User: How does the starting nanobody sit on its target, the DUF3310 domain-containing protein from Veillonella caviae?

Target: MSDAVNHPSHYNQGAIEVIDFIEDRGFNFNVGNAVKYICRAPYKGKYVEDLQKAVFYLKRQRELNSKKKHKIGHLDVYDFAKHLPERLRIVIFIIDDISITNKIGRYYDMAIENLQEEIKIVQEDK

Starting nanobody: QVQLQESGGGLVQPGGSLRLSCTASESISGFLSVGWYRQISGKERELVARIRIESGIEDYSDSVKGRFTITRDNTKNTVYLQMNSLKRGDTAVYYCNALERSGSIYHEIWGQGTQVTVSS

Predicted complex (target, then binder):
């Protein structure tokens, strides 16, 4: 148990730790927190609450109107996000594409919109 | 709903080549990405190659770099995977994957998969 948490096997989990991905991409405080909450939402029993926190941080970043791209990095975004539910995986891909787009504000808007759609779906299905 | 149709799989000897095709039923110009994943028997699905549509940046897994090449033909809404120097370890079901847009929301679409078998 503890070895799997501290030193996960490439073959069993293939998991890239959230902090390693954040550092690899040079995410700032807002984006790093958004990614953290997206990744923990399926596992902490506060799914909607965690996604709302991710939306909060993405909105703060969006309001800065920064044109700064993320680093491209070397860790693979699919290997990082592949175990997430589909819409959360897609949001991570959108955030990651900010490293390469000239439409930075639009990509933050897309990430927020897709998170809000997931929240809406989960709340309406209840 | 967008559909992805794969073709080009089959049986090939080690060292051989195959070219996979994935054709979308709609334009791919608005997609975030189109690419290929594979599932080797008994393992999780893994990235093979992906094109990020806006930038044209190609991502490859380390296991295929230098041997496989992903390309696209926007006029045919098709993405190709050229697989050279095939090894027995490349035997897998290969899936096309797209992140396509429906209105303002993106969705992940998978093809049905095509078998590639590298055996003498």
């Amino acid at each position: 148990m503890s070895d799997a948490v501290n030193h996960p096997s490439h073959y069993n989990q293939g998991a890239i730790e959230v902090i390693d991905f954040i550092e690899d991409r040079g995410f700032n405080f807002n984006v790093g927190n958004a990614v953290k909450y997206i990744c923990r939402a399926p596992y902490k029993g506060k799914y909607v609450e965690d996604l709302q926190k991710a939306v909060f941080y993405l909105k703060r970043q969006r309001e800065l109107n920064s044109k700064k791209k993320h680093k491209i990095g070397h860790l693979d975004v699919y290997d990082f996000a592949k175990h997430l539910p589909e819409r959360l995986r897609i949001v991570i891909f959108i955030i990651d594409d900010i490293s390469i787009t000239n439409k930075i504000g639009r990509y933050y808007d897309m990430a927020i919109e897709n998170l809000q759609e997931e929240i809406k779906i989960v709340q309406e299905d209840k | 709903q967008v559909q992805l149709q794969e073709s080009g799989g089959g049986l090939v000897q080690p060292g051989g080549s195959l070219r996979l095709s994935c054709t979308a039923s709609e334009s791919i110009s608005g997609f975030l990405s189109v690419g290929w994943y594979r599932q080797i028997s008994g393992k999780e699905r893994e990235l093979v190659a992906r094109i990020r549509i806006e930038s044209g940046i190609e991502d490859y897994s380390d296991s295929v770099k230098g041997r496989f090449t992903i390309t696209r033909d926007n006029t045919k809404n098709t993405v190709y995977l050229q697989m050279n120097s095939l090894k027995r370890g490349d035997t897998a079901v290969y899936y096309c994957n797209a992140l396509e847009r429906s209105g303002s929301i993106y969705h992940e679409i998978w093809g049905q998969g095509t078998q590639v078998t590298v055996s003498s």

Reply: It lies against a mostly helical surface. With each chain numbered sequentially, CDR3 covers the target's Ile90, Phe93 and Met110, CDR2 meets its Asp97, Ile100 and Lys103, and the framework reaches its Tyr78 and Lys82. All structures here are computed, and every effect comes from a prediction model's rating of the interface, not from measurement.

User: What does S104T do in CDR3?

Reply: The modelled interface is essentially unchanged, so the parent, the best design so far, stays. The binder's Ser104 hydrogen-bonds to target Glu113. Threonine instead rests against that glutamate and makes a backbone hydrogen bond to target Asn114, apparently an even trade.

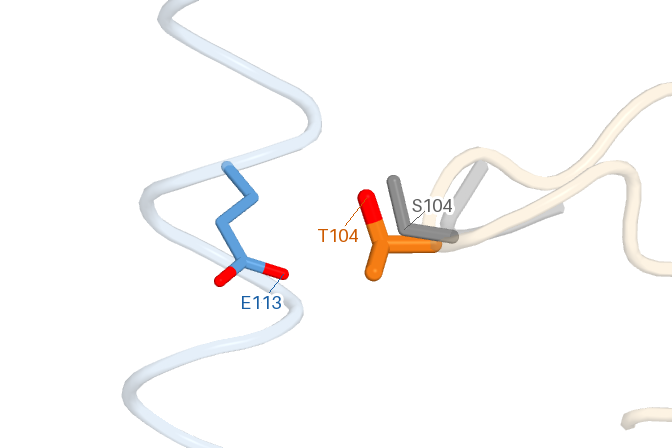
S104T beside target Glu113, with the old side chain gray, the new one orange and target residues blue. Throughout, dashed lines are the polar contacts of just the one model drawn; the discussion ignores those that don't recur across predictions.

User: And E54R, in CDR2?

Reply: The calculation disfavors it, and it is dropped. The binder's Glu54 lies against target Lys103 and hydrogen-bonds to target Tyr107. Arginine loses that bond and brings a positive charge near the lysine, so repulsion is a likely cause.

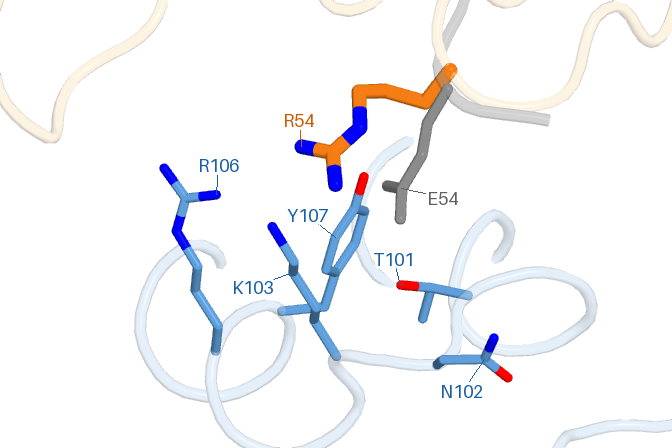
E54R with target Lys103, Arg106 and Tyr107.

User: What about V34I in CDR1, with S102R and I105V in CDR3?

Reply: The prediction hardly moves, and the parent stays. Binder positions 34 and 102 have no consistent contact before or after, while the smaller valine at 105 still reaches target Asn114 and Glu117.

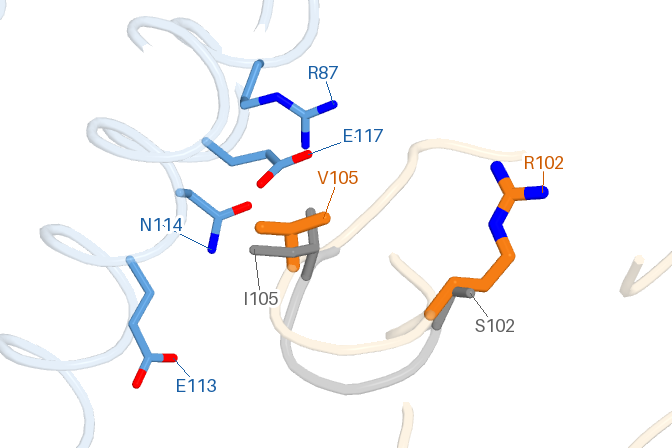
I105V and S102R with target Arg87, Glu113, Asn114 and Glu117.

User: How do L32M in CDR1 and R50G in CDR2 fare?

Reply: The modelled interface deteriorates, so neither is kept. Methionine trades leucine's contact with target Tyr107 for target Phe93, Ile94 and Asp97. Binder position 50 only grazes the target either way, but the binder's Glu44 loses its salt bridge to target Lys82, and its Arg52 leaves target Ile100. The nanobody may have shifted, through either substitution.

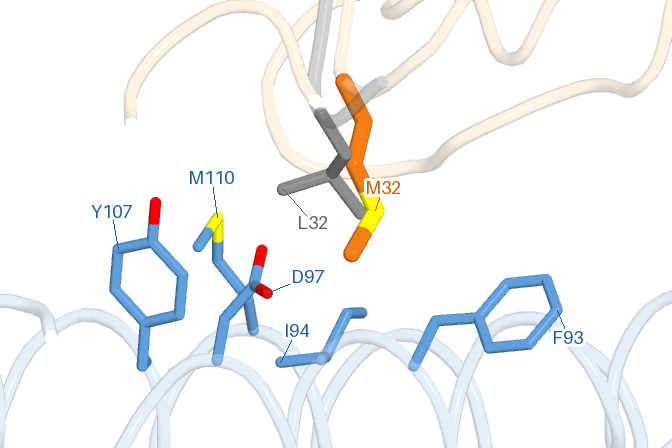
L32M with target Phe93, Ile94, Asp97 and Tyr107.

User: Suppose L32M is paired with R52W in CDR2?

Reply: That design is predicted to bind far more weakly and is discarded. With no reliable placement, its contacts cannot be read. The parent's Arg52 forms a salt bridge with target Asp97, which tryptophan cannot do. That is a plausible cause, though this round does not isolate it.

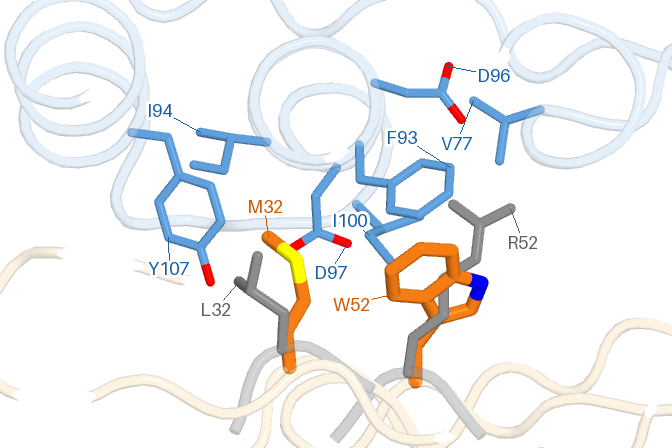
R52W and L32M with target Phe93, Asp97, Ile100 and Tyr107.

User: What happens with L99M, S104G and Y106R, all in CDR3?

Reply: They are strongly disfavored by the calculation, and the parent stays. The model cannot settle on a binding position. In the parent, Leu99 touches target Phe93, Ser104 bonds to target Glu113, and Tyr106 covers target Ile90 and Met110. Arginine probably suits that greasy patch poorly, but the other substitutions may contribute.

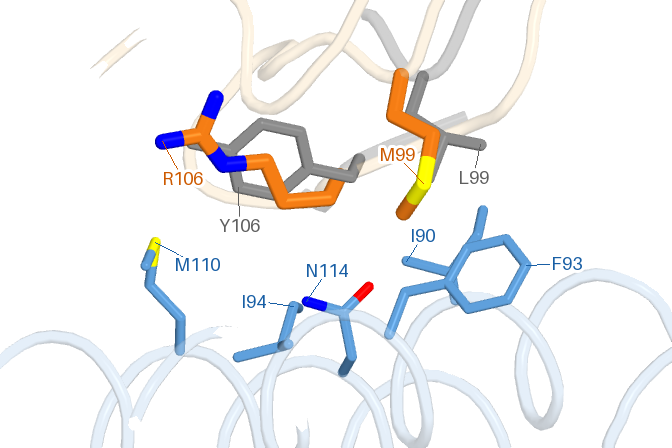
Y106R and L99M with target Ile90, Phe93 and Met110.

User: And R101I, I105F and Y106D in the same loop?

Reply: Predicted binding is weaker, so these go too. Isoleucine removes a positive charge near target Arg106, and phenylalanine swaps target Asn114 for Arg87 while keeping Glu117. Aspartate only skims the hydrophobic patch and loses tyrosine's backbone bond to target Asn114, which may outweigh any relief from repulsion.

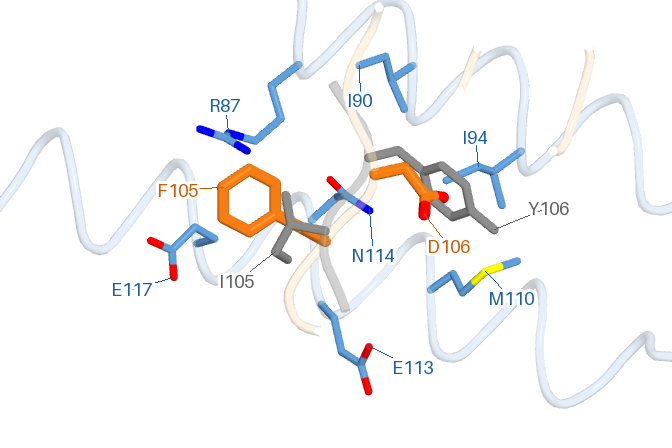
I105F and Y106D with target Arg87, Ile90, Met110, Asn114 and Glu117.

User: What do S55L in CDR2 and Y106F in CDR3 do?

Reply: The modelled interface improves greatly, and this becomes the parent. The binder's Ser55 just brushed target Ile100, whereas leucine nestles against target Asp97, Ile100 and Thr101. Phenylalanine, lacking tyrosine's hydroxyl, keeps the old contacts and adds target Ile94 and a backbone hydrogen bond to target Arg87. Both plausibly bury more nonpolar surface, and the credit cannot be divided.

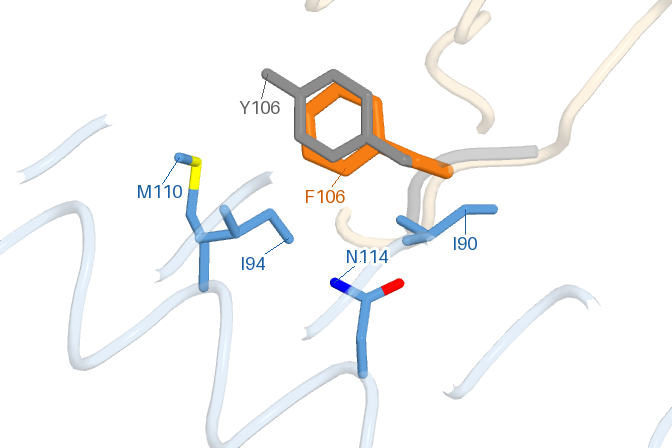
Y106F with target Ile90, Ile94, Met110 and Asn114.

User: How about I105L in CDR3?

Reply: It is predicted to bind more tightly and is carried forward. Leucine touches target Asn114 and Glu117 just as isoleucine does, so the contacts do not explain the gain. Its different branching may fit better.

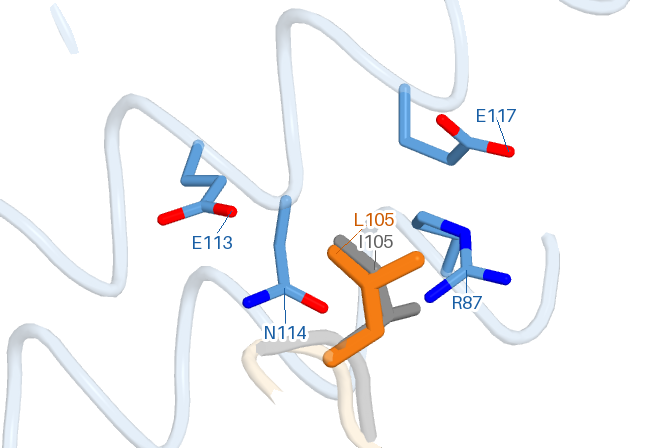
I105L with target Arg87, Glu113, Asn114 and Glu117.

User: What follows from E54D and L55S in CDR2?

Reply: The modelled interface deteriorates sharply, and the parent stays. The binder's Glu54 now forms salt bridges with target Lys103 and Arg106. The shorter aspartate keeps the lysine and bonds to target Thr101 and Tyr107, but misses the arginine. Serine retains only target Ile100 from leucine's contacts. Both reach and packing seem to suffer.

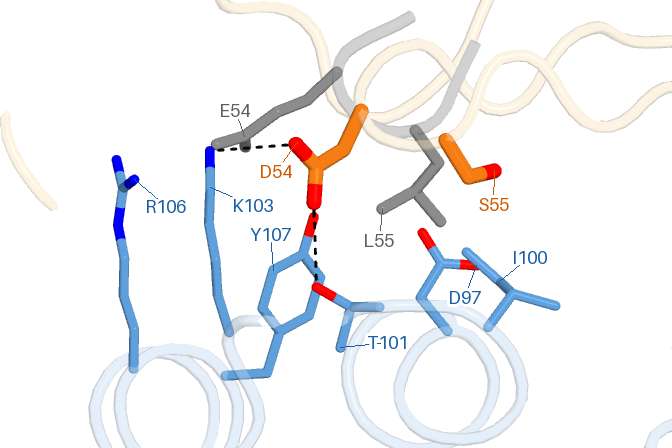
E54D and L55S with target Asp97, Ile100, Thr101, Lys103 and Arg106.

User: And L32F, E54M and F106N, one in each CDR?

Reply: The calculation heavily disfavors them, so none is kept. No dependable complex emerges. Methionine cannot make the salt bridges of the binder's Glu54, asparagine is small and polar for the patch under its Phe106, and phenylalanine adds bulk where its Leu32 touches only lightly. Any of these could matter.

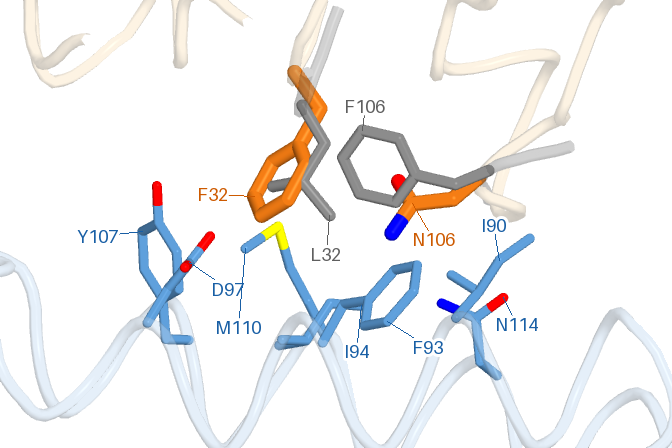
F106N and L32F with target Ile90, Phe93, Ile94 and Met110.

User: What about I57Y in CDR2, with E100V and H107Y in CDR3?

Reply: This set is favored by the calculation and becomes the parent. The binder's Tyr57 lies against target Ile100, as isoleucine did. Its position 100 makes no steady contact with either side chain, and its position 107 stays at the fringe of target Glu86 and Ile90. Its Leu99 newly reaches target Ile90, but the contacts single out no substitution as the cause.

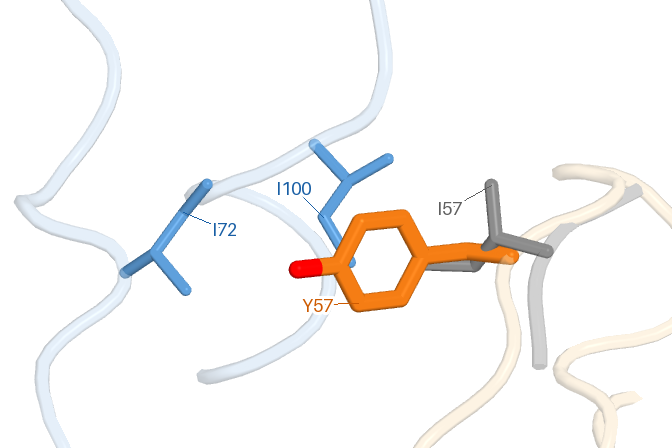
I57Y with target Ile72 and Ile100.

User: Does S104N in CDR3 change anything?

Reply: The modelled interface holds about level, and serine stays. Asparagine keeps the backbone bond to target Asn114 and adds a hydrogen bond to target Glu113. The binder's Phe106 meanwhile loses target Ile90, perhaps offsetting that.

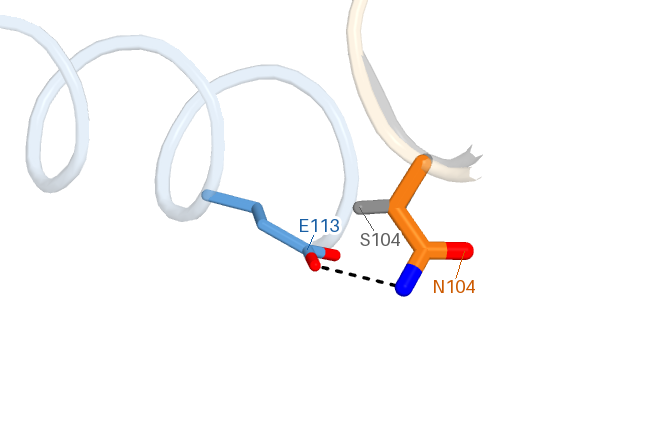
S104N with target Glu113.

User: How do R50S and L55F in CDR2 fare with S104D in CDR3?

Reply: Much weaker binding is predicted, and they are set aside. Phenylalanine adds target Tyr107 to leucine's contacts, and aspartate gains a salt bridge to target Arg106. But the parent's Arg50 now pairs with target Asp76 and leans on target Phe93, and serine gives up both for target Tyr78. The framework's Tyr37 and Glu44 also lose target Tyr78 and Lys82, respectively. The earlier round containing R50G broke that Lys82 salt bridge too, hinting that Arg50 helps seat the nanobody.

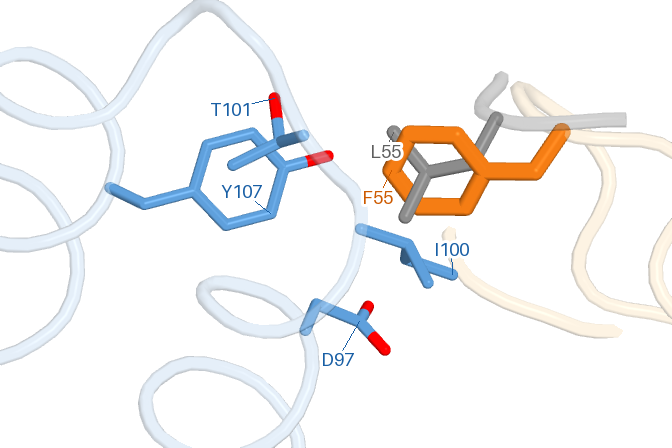
L55F with target Asp97, Ile100, Thr101 and Tyr107.

User: And R101K in CDR3?

Reply: The calculation is indifferent, so the parent stays. Lysine, like arginine, leaves a positive charge near target Arg106, so any repulsion presumably remains.

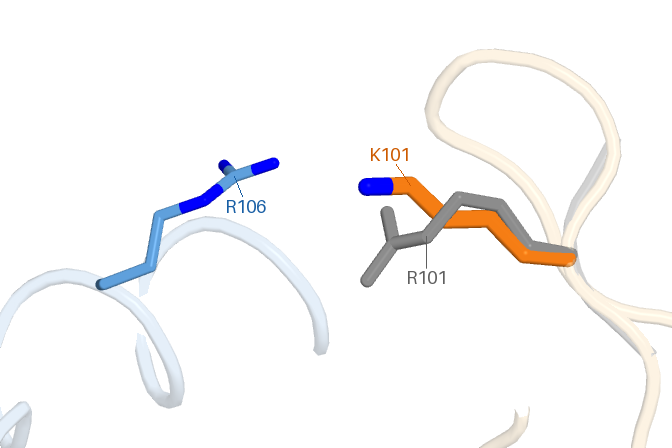
R101K with target Arg106.

User: Which design comes out best overall?

Reply: The one carrying S55L, I57Y, E100V, I105L, Y106F and H107Y. It has a confidently modelled interface and is predicted to bind far more tightly than the start.

Its sequence: QVQLQESGGGLVQPGGSLRLSCTASESISGFLSVGWYRQISGKERELVARIRIELGYEDYSDSVKGRFTITRDNTKNTVYLQMNSLKRGDTAVYYCNALVRSGSLFYEIWGQGTQVTVSS

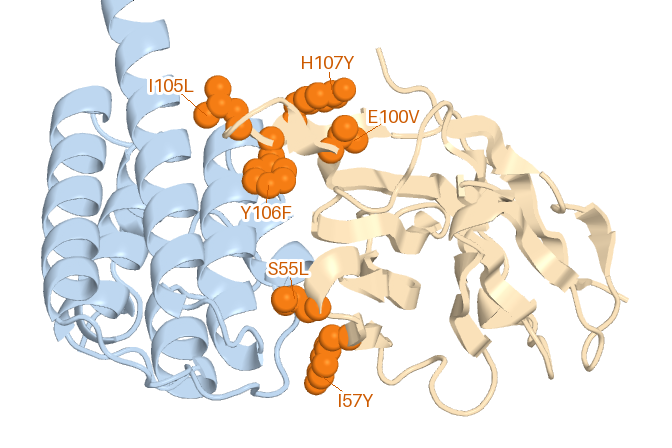
The whole final complex, with the target pale blue, the binder pale orange and side chains that differ from the start as orange spheres.

User: So what does this target want from a binder?

Reply: The predictions favor hydrophobic packing flanked by matched charges. In CDR3, that means Phe106 over the target's Ile90, Ile94 and Met110, Leu99 against its Phe93, and Leu105 beside its Asn114 and Glu117. In CDR2, Leu55 and Tyr57 cover the target's Ile100, Glu54 reaches its Lys103 and Arg106, and Arg50 and Arg52 pair with its Asp76 and Asp97. The framework's Tyr37 and Glu44 hold the target's Tyr78 and Lys82. Binder position 104 tolerates serine, threonine or asparagine.

The calculation disfavors a positive charge at binder position 54. It also disfavors designs that replace Arg50, Arg52 or Leu55, or put a charged or small polar side chain at 106, although those substitutions always come with others, so their individual costs are inferred.